User: The target is acyl-CoA-binding protein from Sordariomycetes.

Target sequence: MATQSDAFKTAVEDSKKLTKKPSDDQLLKLYALYKVGLGEDFSAASAPGAFDFKGKYKYRAWKEVVEEGISAETAQERYVALVEELKAELGYDATKEPEAVGK

Starting minibinder: SREEFERALQAALEKIDRVSKQYAKVKNEKELEAAKEIFADLHVDEYFRMLKLFPEYSFEIKAAFLKALKQIIALFEKYAKKIEERNQ

Predicted starting complex, target first:
Amino acid sequence: MATQSDAFKTAVEDSKKLTKKPSDDQLLKLYALYKVGLGEDFSAASAPGAFDFKGKYKYRAWKEVVEEGISAETAQERYVALVEELKAELGYDATKEPEAVGK
Amino acid sequence: SREEFERALQAALEKIDRVSKQYAKVKNEKELEAAKEIFADLHVDEYFRMLKLFPEYSFEIKAAFLKALKQIIALFEKYAKKIEERNQ
């Protein structure tokens, strides 16, 4: 597991407080960057079941970022940048109850 | 270009449809599950391939692939029912 920067921890919390819901593609990007940013071991991950398409899309999105070969630190930086873009595009409310976005 | 995208999208969807129909004659649940795995991998691979080639059309790609997925899930449910009926 990788050390999480303060910016990354903040971005994870902010991603749960977006006013509008991100698109499925935006959620997949967040998920993949999150997994790599945590330093999770893709080689130890179990492939999802045949028609678990939500799982298959997540697994493939994670694989794509792993194959880029970026560090956990770089993935955390990209996650932070993506969350800032989403806050500008979708709106952000610091008082909103967190949603399970990006899971 | 738009024309390149439309040709590539149609080709990808036709490939997915053709592969899904190759399994109309699966005989048992083991063969059905193997066919589902082959199809699911193809569908996901083609989806991500199209997104890489035509990122500007991502919304249309998603919509078309979702529509195709719903139709093919229904097709595989029909295959499963035929297996059940044969075993009754």
């Amino acid at each position: 597991m990788a050390t999480q920067s303060d910016a990354f921890k903040t971005a994870v919390e902010d991603s749960k407080k977006l006013t509008k819901k991100p698109s499925d593609d935006q959620l997949l990007k967040l998920y993949a960057l999150y997994k790599v940013g945590l330093g999770e071991d893709f080689s130890a991950a179990s492939a999802p079941g045949a028609f678990d398409f939500k799982g298959k899309y997540k697994y493939r999105a994670w694989k794509e970022v792993v194959e880029e070969g970026i560090s956990a630190e770089t993935a955390q930086e990209r996650y932070v940048a993506l969350v800032e873009e989403l806050k500008a595009e979708l709106g952000y409310d610091a008082t909103k109850e967190p949603e399970a976005v990006g899971k | 270009s738009r024309e390149e995208f439309e040709r590539a999208l149609q080709a990808a969807l036709e490939k997915i449809d053709r592969v899904s129909k190759q399994y109309a004659k699966v005989k048992n649940e083991k063969e059905l599950e193997a066919a589902k795995e082959i199809f699911a991998d193809l569908h996901v691979d083609e989806y991500f391939r199209m997104l890489k080639l035509f990122p500007e059309y991502s919304f249309e790609i998603k919509a078309a692939f979702l529509k195709a997925l719903k139709q093919i899930i229904a097709l595989f449910e029909k295959y499963a029912k035929k297996i059940e009926e044969r075993n009754q």

All structures and effects on binding here are computed, not measured.

Does Ala40→Ser in the binder make the complex less stable?

Reply: No, predicted stability is about the same. Ala40, on the binder's second helix, rests against the target's Phe51 and Phe53. Serine keeps those contacts and adds hydrogen bonds to the target's Lys56 and Ala50 backbone. These may only repay the cost of taking the hydroxyl out of water. The edit is not kept.

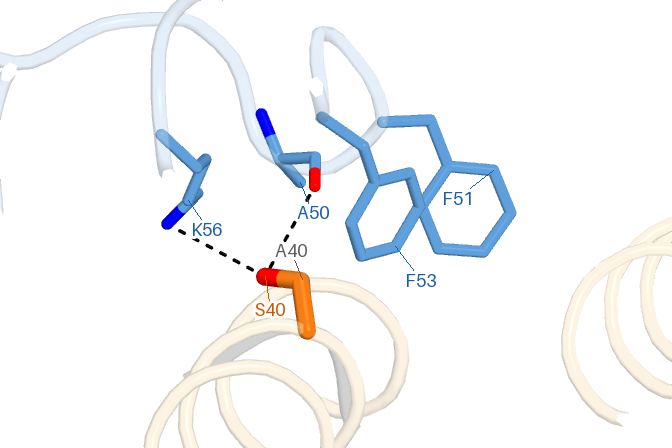
Ala40→Ser, with the old side chain gray, the new one orange, and target residues Ala50, Phe51, Phe53 and Lys56 blue. Each close-up shows one of several predicted models, with close polar atoms joined by dashes; the discussion ignores those that don't recur across predictions.

User: Summarise what Tyr47→Asp does to binding.

Reply: Predicted binding is greatly reduced. Tyr47, also on the second helix, lies against the target's Tyr57 and hydrogen-bonds to its Asp25. With aspartate, the binder cannot be placed reliably, so there are no new contacts to interpret. Losing the ring and bringing a negative charge near an acidic patch could both contribute. Tyrosine stays.

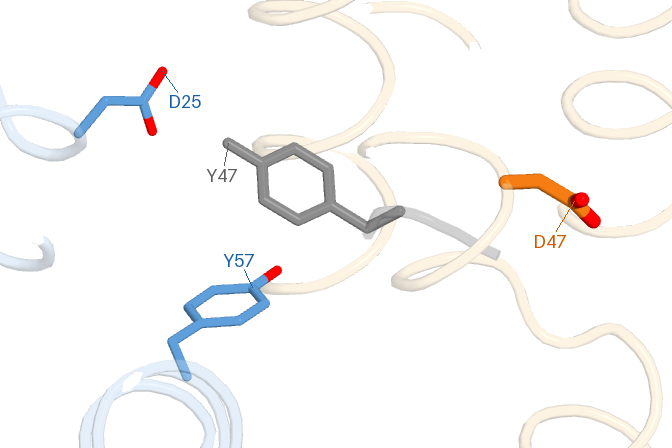
Tyr47→Asp laid onto the earlier design's pose, with target residues Asp25 and Tyr57.

User: Is the binder improved by Leu69→Glu?

Reply: It appears so, with a large predicted gain. Leu69, on the third helix, touches the target's Phe53. Glutamate preserves that contact and also reaches the target's Tyr57, forming a hydrogen bond. Its carbon stem probably does some of leucine's work while its tip supplies a partner for the tyrosine hydroxyl.

Nearby, binder Ala40 trades the target's Phe53 for Ala50, and the target's Phe51 loses binder Phe39 but gains Ile72. This variant becomes the best design so far.

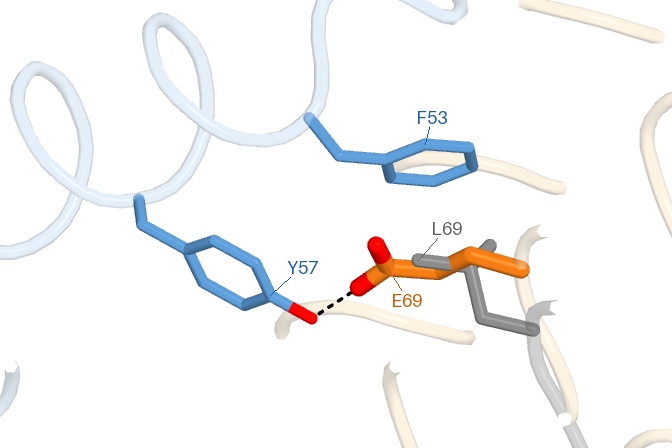
Leu69→Glu beside target residues Phe53 and Tyr57.

User: With Val44→Met added to that design, does binding go down?

Reply: No, it is predicted to stay level. Val44, on the second helix, sits against the target's Tyr57 and Arg60, whereas methionine meets Tyr57 and Lys56. Binder Ala40 loses touch with target Phe51, Asp41 loses its salt bridge to target Lys56, and His43 its hydrogen bond to target Tyr57. The flexible, nonpolar chain may fit well enough to offset these losses. Valine is retained.

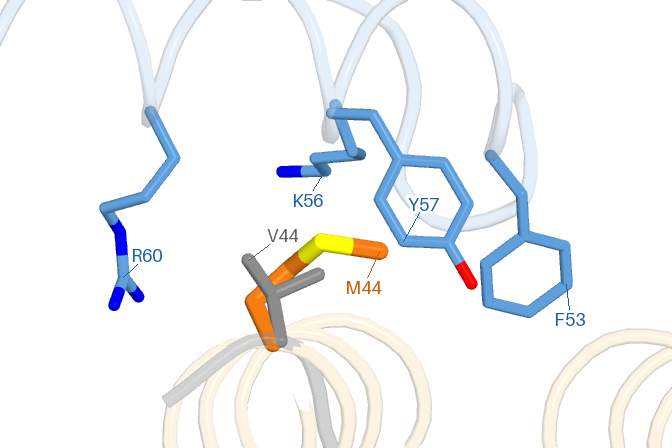
Val44→Met among target residues Phe53, Lys56, Tyr57 and Arg60.

User: Does Phe48→Asp make the association less stable?

Reply: Yes, the modelled association becomes less stable. Phe48, on the second helix, covers the target's Tyr57 and Arg60. Aspartate gives up both and lies near the target's Glu64, while binder Leu51 parts from target Asp25. Lost packing and repulsion between like charges are the likely causes. The edit is dropped.

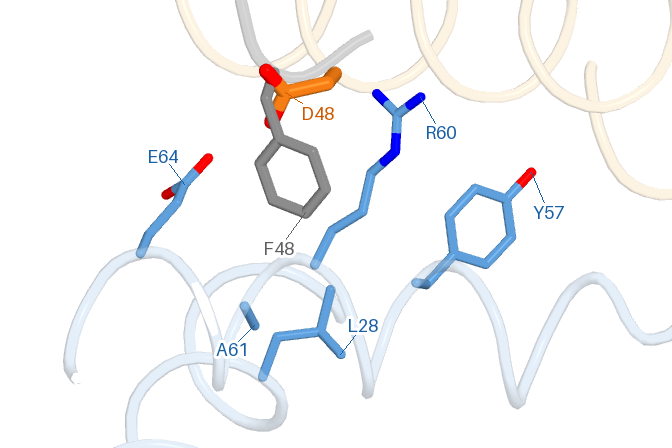
Phe48→Asp with target residues Tyr57, Arg60, Ala61 and Glu64.

User: What is the consequence of Val44→Phe for binding?

Reply: Much weaker binding is predicted. Valine fits against the target's Tyr57 and Arg60, but the phenylalanine variant has no dependable bound arrangement. A rigid ring may be too bulky for a space that tolerates flexible methionine, though no contacts are available to confirm this. Valine remains.

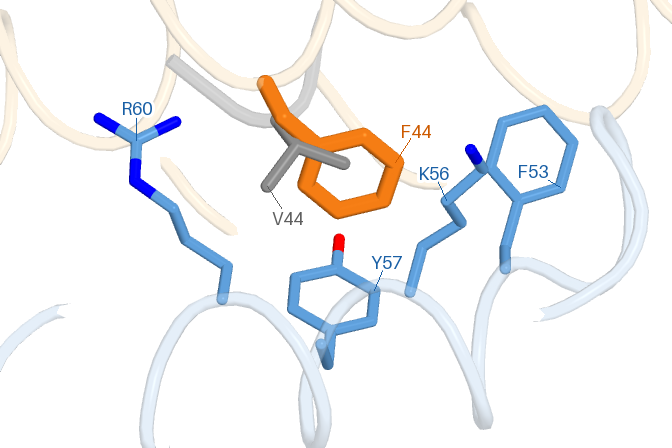
Val44→Phe with target residues Phe53, Lys56, Tyr57 and Arg60.

User: Does Val44→Tyr make a better binder?

Reply: It appears not; predicted binding worsens sharply. Tyrosine touches the target's Tyr57 and Arg60 just as valine does, but its neighbours shift. Binder Ala40, Phe48 and Leu51 lose contact with target Phe51, Arg60 and Asp25 respectively, although binder Tyr47 gains a hydrogen bond to target Asp24. This suggests that making room for the ring disturbs the wider interface. The variant is set aside.

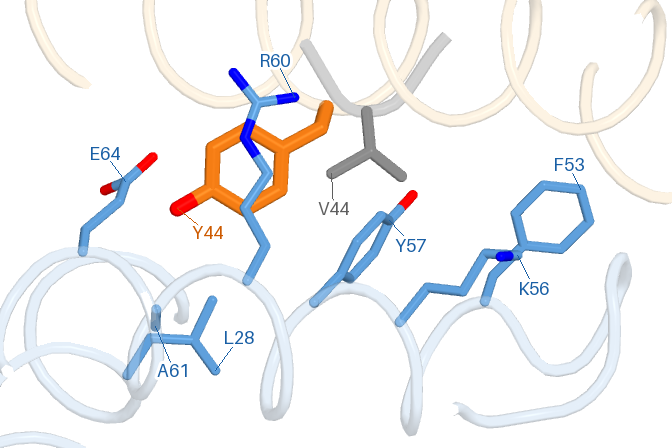
Val44→Tyr amid target residues including Phe53, Tyr57 and Arg60.

User: After Phe48→Gln, does binding go down?

Reply: Yes, it is expected to go down. Glutamine still leans on the target's Arg60 but lacks phenylalanine's contact with Tyr57. Since neutral glutamine and charged aspartate both fall short, the missing aromatic surface probably matters apart from any repulsion. Phe48 stays.

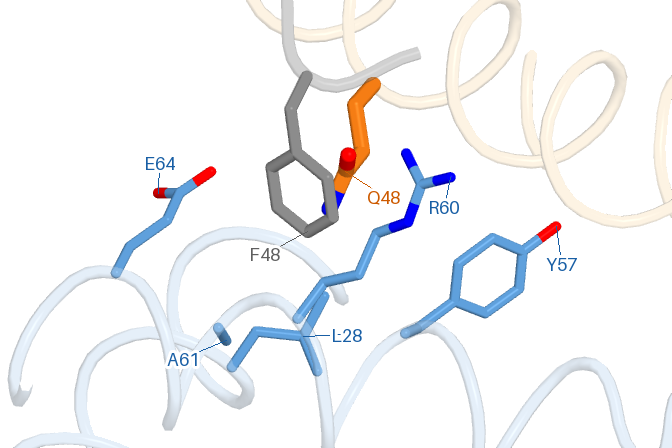
Phe48→Gln near target residues Tyr57, Arg60, Ala61 and Glu64.

User: Does Asp41→Asn destabilise the complex?

Reply: No, computed stability is about the same. Asp41, on the second helix, forms a salt bridge with the target's Lys56. Asparagine makes a hydrogen bond instead, and binder Glu37 stops resting on target Ala50. A neutral polar group seems sufficient here, but with no gain the edit is not carried forward.

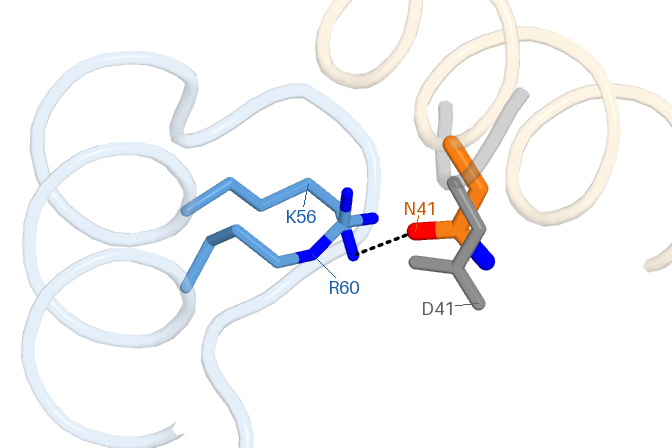
Asp41→Asn beside target residues Lys56 and Arg60.

User: Sum up the effect of Ala40→Asp on binding.

Reply: Predicted binding is enhanced. Alanine touches the target's Ala50 and Phe51. Aspartate keeps both, hydrogen-bonds to the Phe51 backbone and forms a salt bridge with the target's Lys56. Binder Asp41 gives up its own bridge to that lysine, and binder Lys36 now reaches target Ala50.

The carboxylate plausibly helps by engaging the target's loop and adjoining helix together, with a charge attraction that serine cannot offer. The best design so far now carries Ala40→Asp + Leu69→Glu.

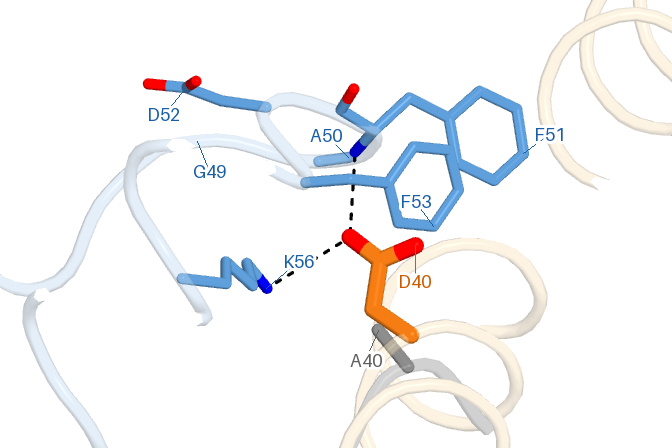
Ala40→Asp with the target stretch from Gly49 to Phe53, and Lys56.

User: Is that design improved by Tyr47→Arg?

Reply: It appears not; modelled binding worsens. In this design, Tyr47 hydrogen-bonds to the target's Asp24 and lies against its Tyr57. Arginine keeps only the Tyr57 contact, forming no salt bridge despite the acids nearby. Binder Phe59 leaves target Ser23, and binder Lys62 loses its salt bridge to Asp24.

Binder Phe39 and Ile72 newly touch target Phe53, and Phe48 touches target Glu64, but these apparently do not compensate. Tyrosine is kept.

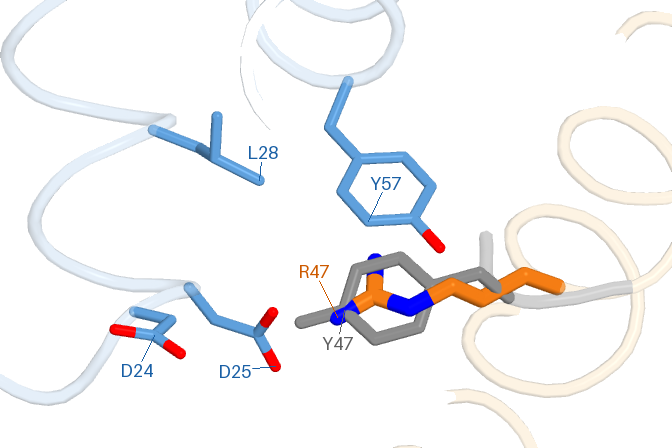
Tyr47→Arg with target residues Asp24, Asp25, Leu28 and Tyr57.

User: Does binding fall after Asp40→Val?

Reply: Yes, it is predicted to fall steeply. Valine contacts the target's Phe51, Phe53 and Lys56, but its side chain can make neither aspartate's hydrogen bond to the Phe51 backbone nor its salt bridge. Binder Asp41 pairs with Lys56 again without rescuing the variant, which suggests that the placement of the charge matters. Asp40 stays.

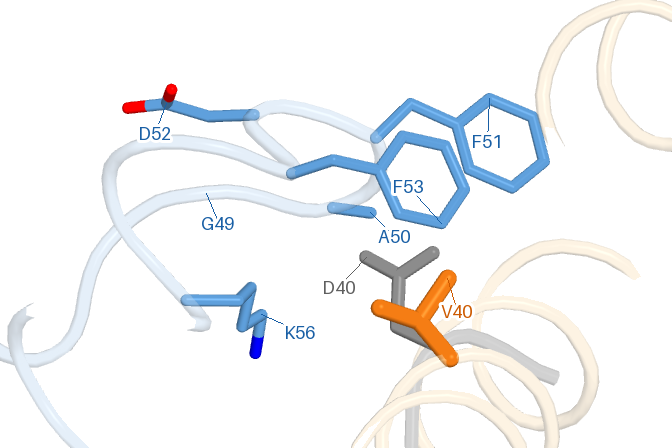
Asp40→Val near target residues Ala50, Phe51, Phe53 and Lys56.

User: Does Lys36→Leu make the association less stable?

Reply: Yes, far less stable in the prediction. Lys36, on the second helix, lies along the target's Ala50 and Phe51, and so does leucine. However, binder Glu37 and Asp40 both lose contact with Ala50, including Glu37's hydrogen bond to its backbone, while binder Val44 gains contact with target Lys56. Lysine may help its neighbours sit properly against the loop. It is retained.

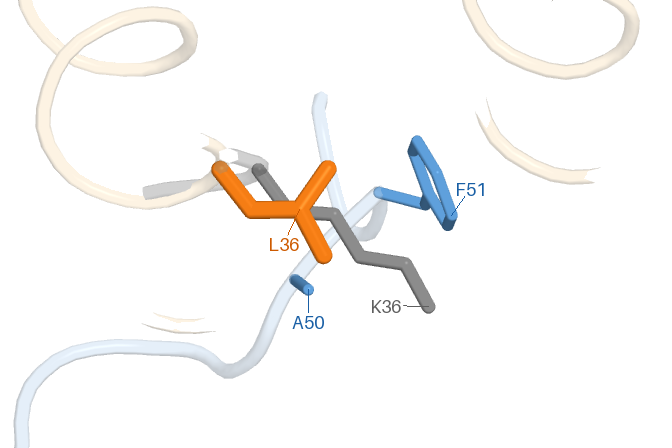
Lys36→Leu beside target residues Ala50 and Phe51.

User: What does Lys36→Gln mean for binding?

Reply: Greatly reduced binding is predicted. Glutamine also keeps lysine's contacts with the target's Ala50 and Phe51, yet binder Glu37 and Asp40 again lose their hold on Ala50. Asp40 picks up target Phe53, and Val44 target Lys56. A polar replacement thus suffers much as a nonpolar one does, pointing to lysine's length or charge, though the contacts do not say which. The edit is dropped.

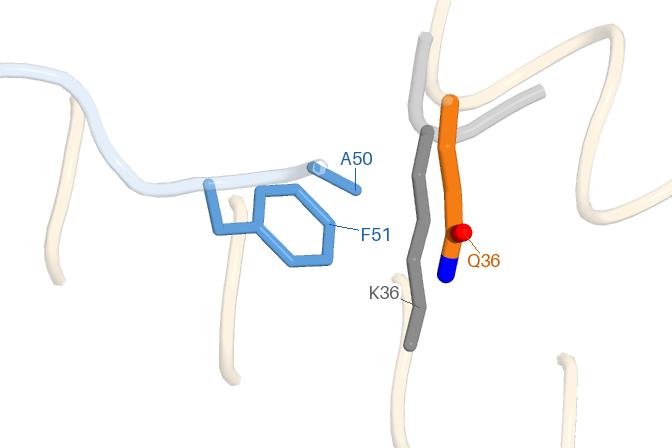
Lys36→Gln with target residues Ala50 and Phe51.

User: Is the binder improved by Val44→Asp?

Reply: It appears not; computed binding is far worse. Valine nestles against the target's Tyr57 and Arg60, whereas the aspartate variant yields no trustworthy placement. Although an arginine is close, burying a charge in this tightly packed spot probably costs more than it returns. Valine stays.

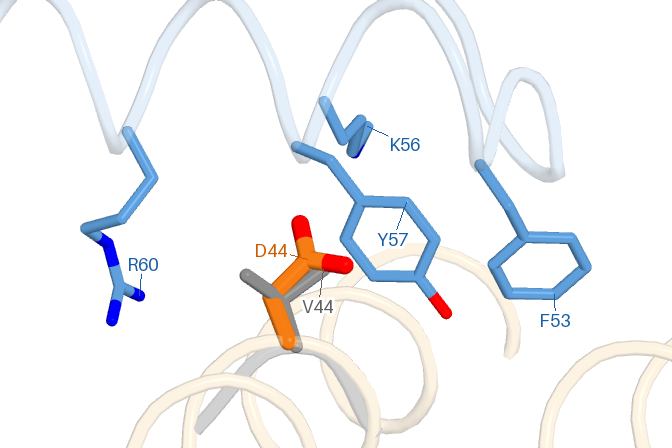
Val44→Asp laid onto the earlier design's pose, with target residues Phe53, Lys56, Tyr57 and Arg60.

User: After Asp40→Gly, does binding go down?

Reply: Yes, predicted binding drops a long way. Glycine only grazes the target's Ala50, Phe51, Phe53 and Lys56, and aspartate's hydrogen bond and salt bridge are gone. Target Ala50 also loses binder Lys36 and the hydrogen bond from Glu37, and target Phe51 loses binder Ile73. Binder Asp41 and Val44 engage Lys56 instead. As with valine, the missing carboxylate is a likely cause, and glycine may also loosen the helix. Aspartate is kept.

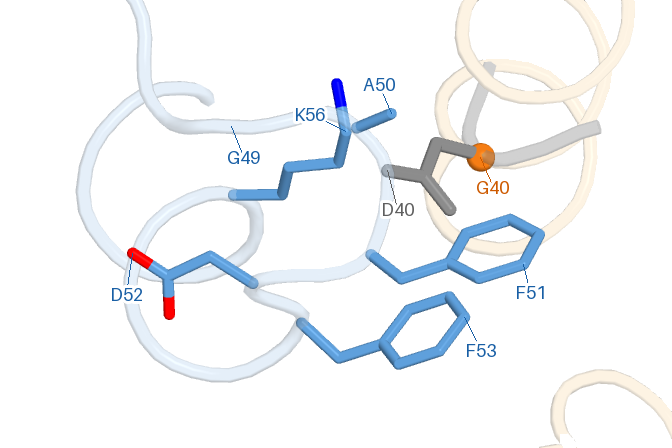
Asp40→Gly with target residues Ala50, Phe51, Phe53 and Lys56.

User: Which design ranks highest overall?

Reply: The one with Ala40→Asp + Leu69→Glu. It is predicted to bind far better than the starting design, and its interface is modelled with confidence.

Its sequence: SREEFERALQAALEKIDRVSKQYAKVKNEKELEAAKEIFDDLHVDEYFRMLKLFPEYSFEIKAAFLKAEKQIIALFEKYAKKIEERNQ

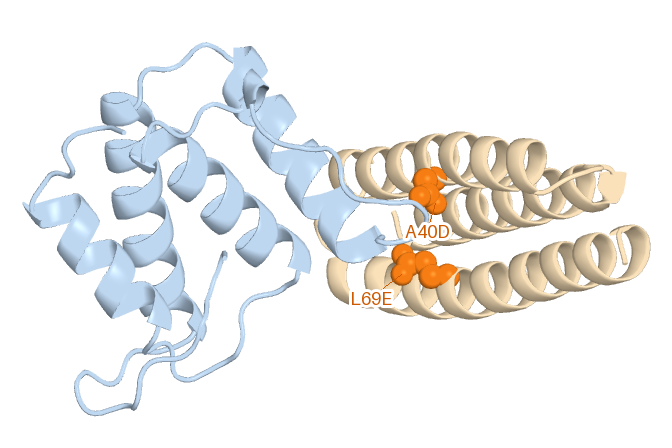
The whole complex, with the target pale blue, the binder pale orange and the side chains from Ala40→Asp + Leu69→Glu as orange spheres.

User: What does this target want from a binder?

Reply: The predictions favor covering the target's Phe51, Phe53 and Tyr57 while placing acidic groups where they have specific partners. On the binder, that means glutamate at 69 to bond with target Tyr57, and aspartate at 40 to join the target's Phe51 backbone and Lys56. They also favor lysine at 36 beside the loop, a compact or flexible nonpolar side chain at 44, tyrosine at 47 and phenylalanine at 48. Position 41 accepts aspartate or asparagine.

Around these, binder Ile72, Ile73 and Phe76 surround target Phe51, and binder Glu37, Asp45, Lys52 and Lys62 pair with target Lys56, Arg60, Glu64 and Asp24 respectively, though no variant tests those binder positions directly.

The predictions argue against an aromatic ring or aspartate at 44, valine or glycine at 40, leucine or glutamine at 36, and trading the rings at 47 and 48 for polar or charged chains. They also show that an edit can keep its own contacts and still fare poorly while its neighbours lose theirs.